# Reshaping a minibinder against endoribonuclease YbeY

The target, endoribonuclease YbeY from Phycisphaerae: MNATDHAISDREEPGSSNESELPPEPKLSLTCDVESDDCDERWLSMRIEAACDHLPRGVHRIAVRIVDDAEMIDLHRRFHDDATPTDVLTFDAGATDGPIDADIAVCLDEARRNASDRGHDVGRELLLYVVHGLLHCCGHDDHDADEHRRMHVEEDRILTAIGVGPVYGGDA

The starting 70-residue minibinder: QEIPENSELYRLIYWRVKRDTENYLKSGDEEQYIKKLKNAILFWGGSDEVEALVYRLAAEFLEKLKKEQQ

This is the structural model for those sequences.
Amino acid sequence: MNATDHAISDREEPGSSNESELPPEPKLSLTCDVESDDCDERWLSMRIEAACDHLPRGVHRIAVRIVDDAEMIDLHRRFHDDATPTDVLTFDAGATDGPIDADIAVCLDEARRNASDRGHDVGRELLLYVVHGLLHCCGHDDHDADEHRRMHVEEDRILTAIGVGPVYGGDA
Amino acid sequence: QEIPENSELYRLIYWRVKRDTENYLKSGDEEQYIKKLKNAILFWGGSDEVEALVYRLAAEFLEKLKKEQQ
Repeated sequence: MNATDHAISDREEPGSSNESELPPEPKLSLTCDVESDDCDERWLSMRIEAACDHLPRGVHRIAVRIVDDAEMIDLHRRFHDDATPTDVLTFDAGATDGPIDADIAVCLDEARRNASDRGHDVGRELLLYVVHGLLHCCGHDDHDADEHRRMHVEEDRILTAIGVGPVYGGDA
Repeated sequence: QEIPENSELYRLIYWRVKRDTENYLKSGDEEQYIKKLKNAILFWGGSDEVEALVYRLAAEFLEKLKKEQQ
């Protein structure tokens, strides 16, 4: 009889061994590339995760980067050959008709300007940008006035449902 | 200069490349696969280190998942 110690190297799980060596994939990853005192990353992460429960499609993974004007312009140029500033840039990495798998860059400098103009804090503005990008991943569009209004209504619905409150206030 | 395997950046790239490769194996669309890998490289900064990691992981995932189909 040779009851060897359990053969550690003989695993029955094909193809999953690399995955077990790493932490589980997070649903949301938030990275701030800008040093800032006016963005509460923990609050923003919690609100984005809450917003995911109110989207028309499931979420597999979202990676959000908070960047400055310089990086946003650089990203915009590289992805769309367009060197103009923008508030949000969304890359849908998901399979067609599958759950959302998206990379989203949001511009802190643009959020500061718009938050000042609207009289609310920067975190609410950044959250709006993320929700806007996620709705595009869900097939929402805003290229005509009716779709634009419907998107604003949906953004306000989601923001209200997660306890933040509307941005457009029925003016959508 | 190398991206540490215990870093958050490594984990984010690892999962992104794994999923892009899985989707490629379902679709067969190599052009879209390469485009997604290049976009991931650009999204995460575009450095030689990020590029090397993305392509190394892609090669490893392709080999591993192909072996599982046999």

## The site

The binder's first helix lies along a target loop, Leu22 to Pro26, and reaches a charged patch formed by target Glu25, Arg61, Asp101 and Asp103. Its second helix rests on the target's strands and meets target Arg78 and Phe79 in a nearby helix.

Every structure and binding verdict here comes from computation, not experiment. Each step makes one or more swaps in the parent, the best binder so far. Residues belong to the binder unless labelled as the target's.

## Step 1: Arg16Phe and Asn23Phe

Arg16Phe and Asn23Phe are evaluated together, and the result is predicted to bind far more loosely than the parent. Arg16 forms a salt bridge with target Asp103, while Asn23 has no lasting partner. The variant cannot be placed reliably, perhaps because phenylalanine cannot replace that charge pair.

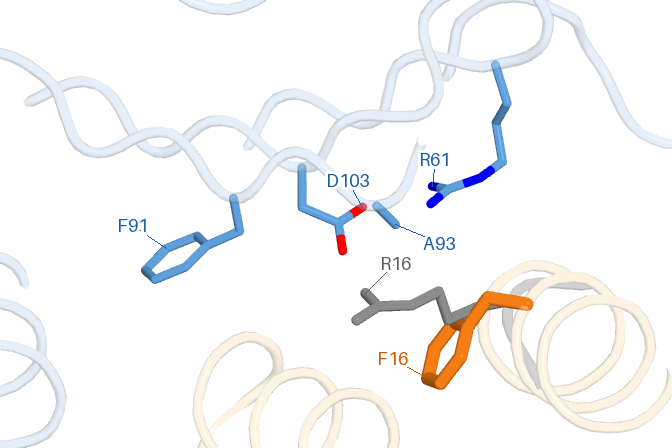
Arg16Phe near target Arg61 and Asp103, with the old side chain gray, the new one orange and the target blue. Dashes in these pictures mark polar contacts in a single prediction; the text follows the consensus of the predictions, so the two can differ.

## Step 2: Phe43Arg and Glu68Trp

The complex bearing Phe43Arg and Glu68Trp is expected to be far looser than the parent's. Phe43 nestles against target Arg65, Asp103, Ile104 and Ala105, whereas Glu68 lies outside the interface. No dependable binding mode emerges, and burying a charge in the ring's place is a plausible cause.

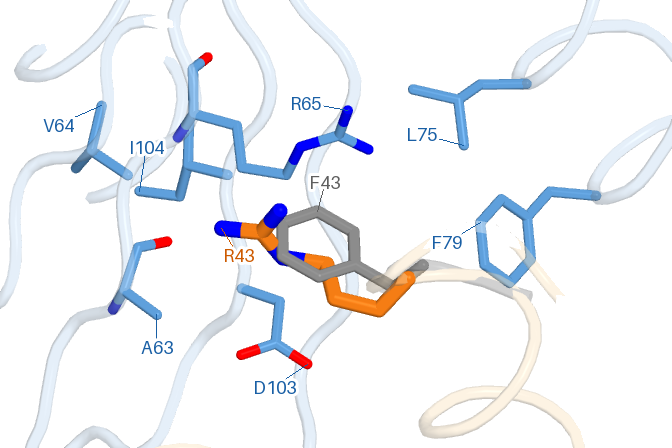
Phe43Arg, laid onto the parent's pose, near target Ala63, Arg65 and Asp103.

## Step 3: Glu8Lys

In silico, the Glu8Lys variant's affinity improves over the parent's. Glu8, in the first helix, has no steady contact, and lysine only grazes target Leu30 and Thr31. So light a touch explains little, though a positive charge may suit this acidic target. Lys8 is carried forward.

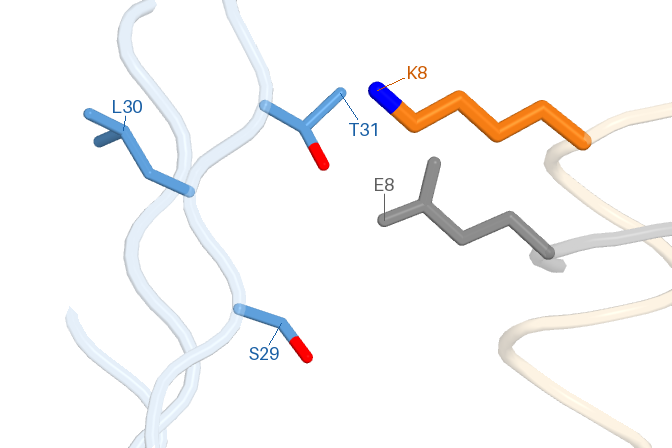
Glu8Lys beside target Ser29, Leu30 and Thr31.

## Step 4: Leu12Ile, Arg19Lys and Leu42Val

Leu12Ile, Arg19Lys and Leu42Val appear to leave predicted binding about the same. Lys19 still touches target Asp101 but lacks arginine's salt bridges to target Glu25 and Asp101. Ile12 sits more firmly against target Ser29, and Val42 keeps leucine's partners. The binder shifts and Trp44 gains a hydrogen bond to target Asp103, so gains may offset losses. The parent stays.

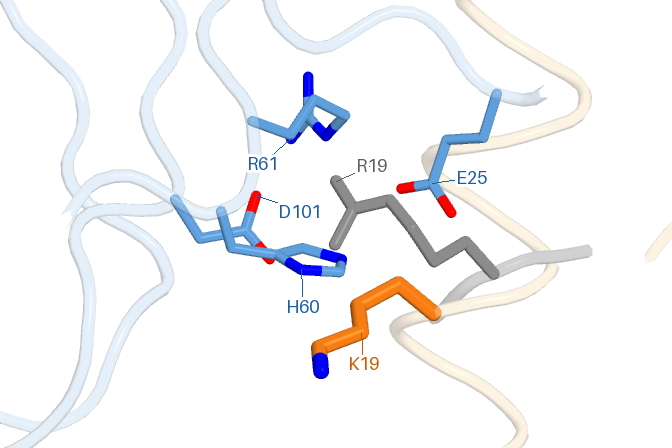
Arg19Lys among target Glu25, His60, Arg61 and Asp101.

## Step 5: Arg11Ile, Leu12His and Phe43Tyr

For Arg11Ile, Leu12His and Phe43Tyr, the computed verdict is strongly unfavorable. Arg11 and Leu12 make little contact in the parent, while Phe43 is closely surrounded by the target's strands. There may be no room for tyrosine's hydroxyl, but the variant's placement is uncertain and no swap is isolated.

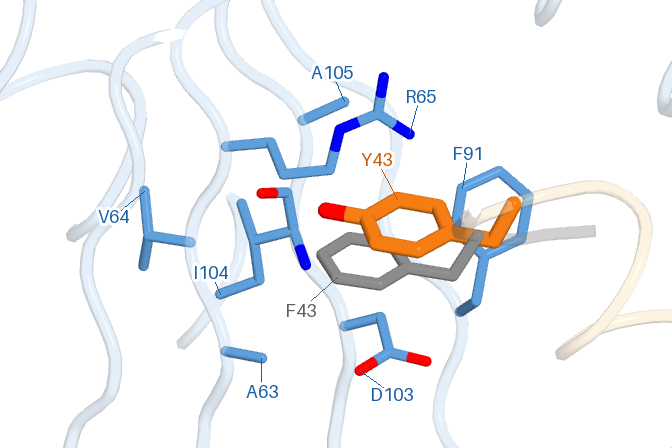
Phe43Tyr near target Ala63, Phe91 and Ala105.

## Step 6: Trp15Tyr, Lys18Arg and Leu42Ile

Following Trp15Tyr, Lys18Arg and Leu42Ile, predicted affinity increases over the parent's. Tyr15 keeps tryptophan's hydrogen bond to the backbone of target Pro23 while covering less of that loop. Ile42 stays against target Arg78 and trades target Phe79 for Phe91, so its branched shape may fit better. Position 18 has no steady partner either way. The credit cannot be divided, and all three swaps are kept.

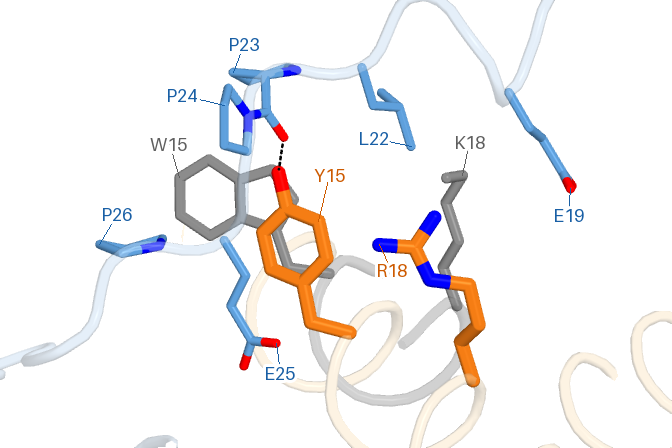
Trp15Tyr and Lys18Arg near target Glu19 and Leu22 to Pro26.

## Step 7: Arg19Tyr, Phe43Lys and Trp44Gln

Next come Arg19Tyr, Phe43Lys and Trp44Gln, giving a binder modelled as far looser than the parent. The swaps remove Arg19's salt bridges and both rings that cover target Ala63 and Arg65. No convincing pose remains, possibly because flexible polar side chains replace those rings poorly.

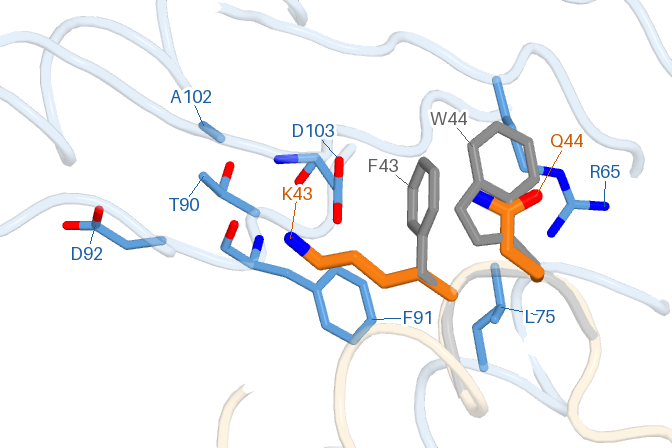
Phe43Lys and Trp44Gln, laid onto the parent's pose, near target Arg65, Phe91 and Asp103.

## Step 8: Tyr14Ala, Arg18Trp and Phe43Glu

With Tyr14Ala, Arg18Trp and Phe43Glu, the predicted complex is much looser than the parent's. The binder docks differently: Ala14 lacks tyrosine's contact with target Leu22, and Trp18 meets target Arg78 and Phe79. Glu43 leaves the ring's site to pair with target Arg61, close to the like charge of target Asp101. The new contacts apparently cannot make up for the old.

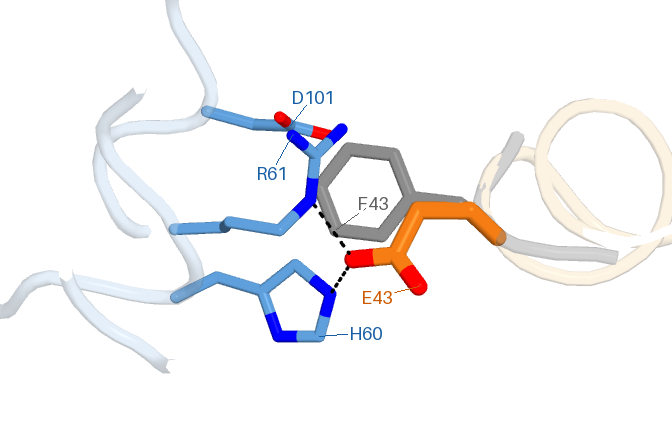
Phe43Glu near target His60, Arg61 and Asp101, with the parent laid onto the new pose.

## Step 9: Arg18Tyr and Phe43Trp

In silico, affinity with Arg18Tyr and Phe43Trp declines sharply relative to the parent. The variant finds no clear position on the target. Since Arg18 has no steady contact to lose, the likelier cause is that tryptophan is too bulky for Phe43's site.

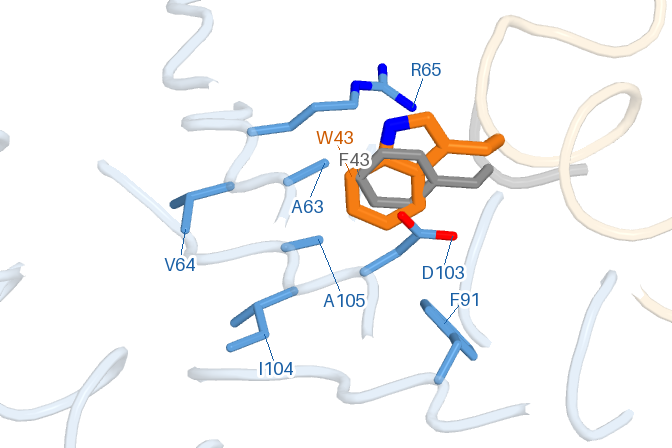
Phe43Trp near target Ala63, Arg65 and Phe91.

## Step 10: Tyr15Phe, Phe43Trp and Gly46Gln

Tyr15Phe, Phe43Trp and Gly46Gln appear to impair predicted binding severely. Phe15 has no hydroxyl to offer target Pro23, and Gln46 adds bulk where a loop glycine skims target Arg78. The new contacts are unresolved, but Trp43 is again a suspect.

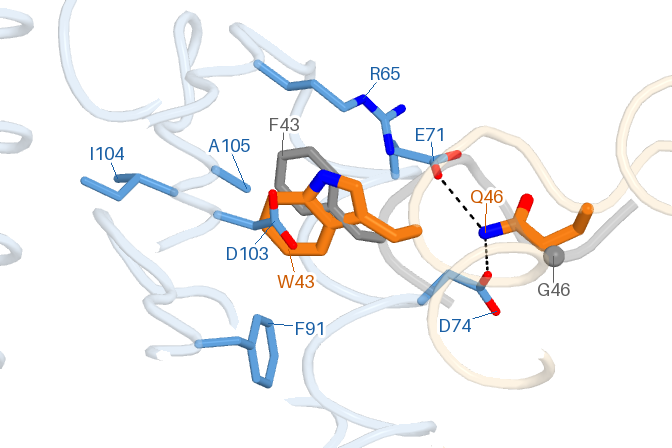
Phe43Trp and Gly46Gln near target Arg65, Glu71 and Phe91.

## Step 11: Leu12Arg

Looking at Leu12Arg, the computed verdict is unfavorable. Leucine rests on target Ser29, whereas arginine hydrogen-bonds to target Thr31. The binder shifts, and Lys8 loses a hydrogen bond to the backbone of target Leu30. A long, positive side chain may crowd or repel Lys8, one helical turn away.

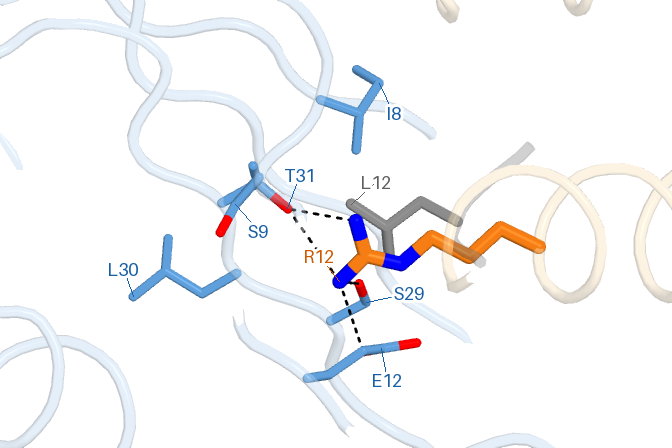
Leu12Arg beside target Ser29, Leu30 and Thr31.

## Step 12: Arg19Lys, Lys36Phe and Asn39Phe

After Arg19Lys, Lys36Phe and Asn39Phe, predicted affinity falls below the parent's. Lys19 again lacks arginine's salt bridges. In the second helix, Phe36 touches target Ala93 without lysine's hydrogen bond to its backbone, and Phe39 keeps target Phe79 but loses target Phe91. Lys19 is tolerated in step 4, which suggests that the phenylalanines contribute to the decline.

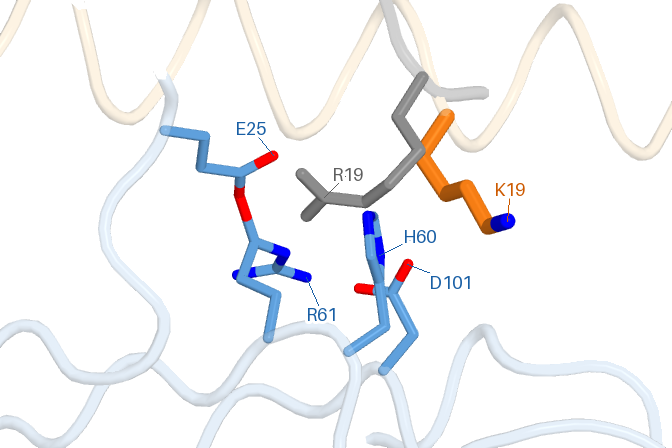
Arg19Lys near target Glu25 and Asp101.

## Step 13: Leu12Asp, Arg19Asn and Glu63Ala

This step evaluates Leu12Asp, Arg19Asn and Glu63Ala, and the result is predicted to bind more tightly than the parent. Asp12 turns simple contact with target Ser29 into a hydrogen bond, and Lys8 gains hydrogen bonds to target Ser29 and Thr31. A short acid may steady that lysine where arginine disturbs it.

Asn19 trades the salt bridges for a hydrogen bond to target Glu25, removing a positive charge from beside target Arg61. Position 63 stays off the interface. All three swaps enter the parent, with their separate effects unknown.

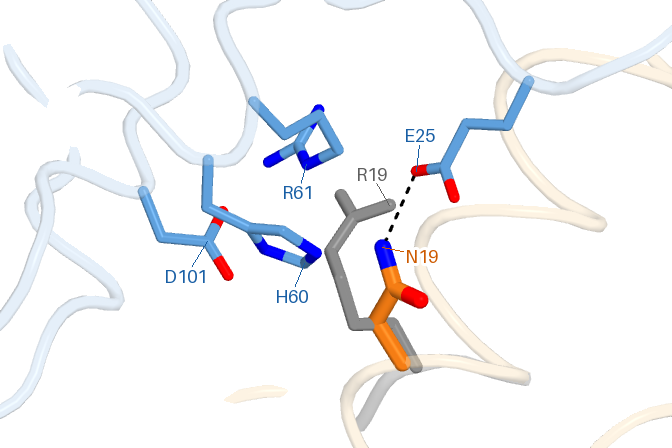
Arg19Asn among target Glu25, Arg61 and Asp101.

## Step 14: Glu22Arg and Phe61Leu

The complex bearing Glu22Arg and Phe61Leu is expected to be tighter than the parent's. Unlike glutamate, Arg22 just reaches target Glu19, while Leu61, in the third helix, gives up a faint contact with it. Hydrogen bonds appear from Asn19 to target Asp101 and from Lys36 to the backbone of target Gly94. Better charge matching with the acidic loop may help, though either swap could be responsible. Both are kept.

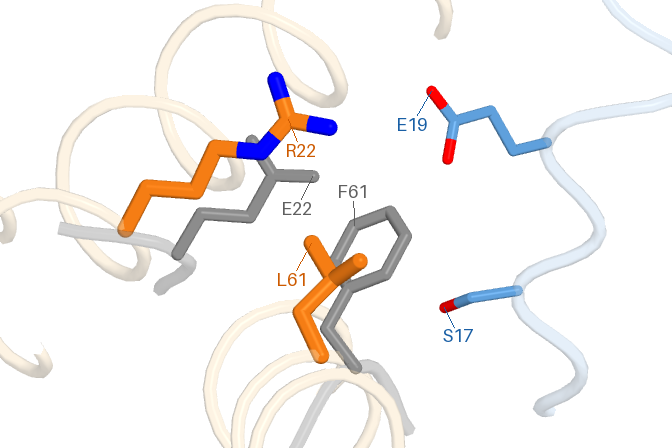
Phe61Leu and Glu22Arg near target Ser17 and Glu19.

## Step 15: Arg16Ile, Asn19Gly and Glu60His

In silico, the variant with Arg16Ile, Asn19Gly and Glu60His has far lower affinity than the parent. Ile16 touches target Asp103 without a salt bridge, Gly19 loses the hydrogen bond to target Asp101, and His60 leaves target Ser16. The binder shifts, probably because its polar links to the charged patch are gone.

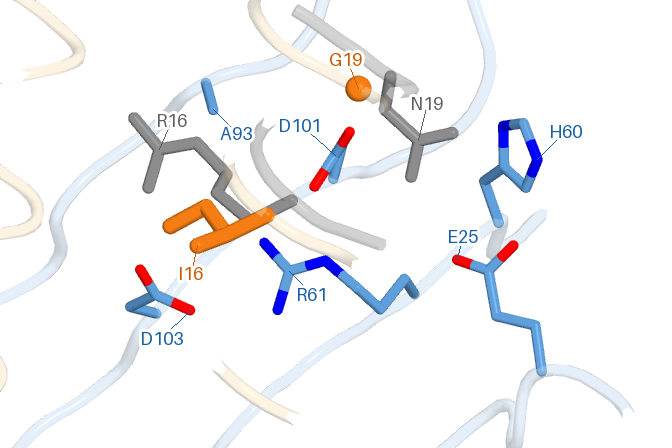
Arg16Ile and Asn19Gly near target Arg61, Asp101 and Asp103.

## Step 16: Tyr15Lys and Ile42Trp

Tyr15Lys and Ile42Trp appear to weaken modelled binding greatly. Lys15 retains only target Glu25, losing tyrosine's backbone hydrogen bond and broad contact with the loop. Trp42 meets target Phe79 and Phe91 but no longer target Arg78. The binder moves and Lys8 loses its hydrogen bonds, suggesting that a local misfit spreads across the interface.

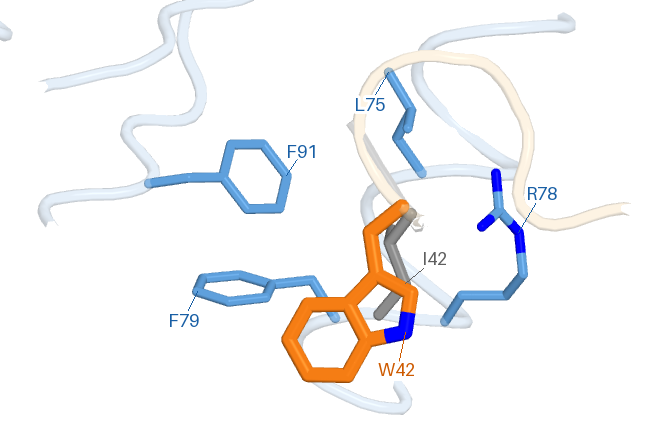
Ile42Trp near target Arg78, Phe79 and Phe91.

## Step 17: Ile42Thr and Leu57Phe

For Ile42Thr and Leu57Phe, the predicted verdict is unfavorable. Thr42 loses isoleucine's contact with target Phe91, and Asn39 also parts from that ring. Threonine may be too polar for this aromatic surface. Position 57 has no steady target contact, though Phe57 could act through the fold.

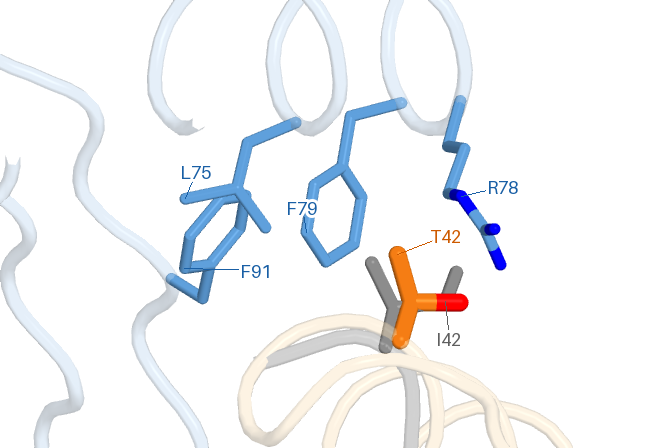
Ile42Thr near target Leu75, Arg78, Phe79 and Phe91.

## The resulting design

The best design comes from step 14 and is predicted to bind far better than the start. It carries Glu8Lys, Leu12Asp, Trp15Tyr, Lys18Arg, Arg19Asn, Glu22Arg, Leu42Ile, Phe61Leu and Glu63Ala.

Its sequence: QEIPENSKLYRDIYYRVRNDTRNYLKSGDEEQYIKKLKNAIIFWGGSDEVEALVYRLAAELLAKLKKEQQ

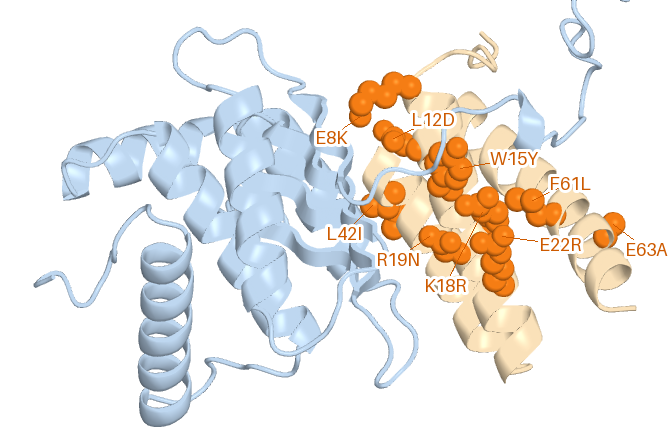
The final complex, with the target pale blue, the binder pale orange and the changed side chains as orange spheres.

## What this target wants

The predictions favor phenylalanine at position 43 against the target's strands, with Trp44 beside it. Every variant replacing Phe43 fares far worse, even with another aromatic, although each includes other swaps. Position 42 suits a medium aliphatic side chain such as isoleucine, and Lys36 and Asn39 are best retained.

Along the first helix, the predictions favor polar matching: Lys8 and Asp12 at target Ser29, Tyr15 bonded to the loop backbone, Arg16 paired with target Asp103, and neutral Asn19 at target Asp101. Positive side chains seem to suit the acidic loop, where Arg18 ends up pairing with target Glu19 and Glu25.

The predictions argue against arginine at position 12 and, less directly, against hydrophobic replacements for Arg16, loss of tyrosine's hydrogen bond at 15, and bulky or polar side chains at 42.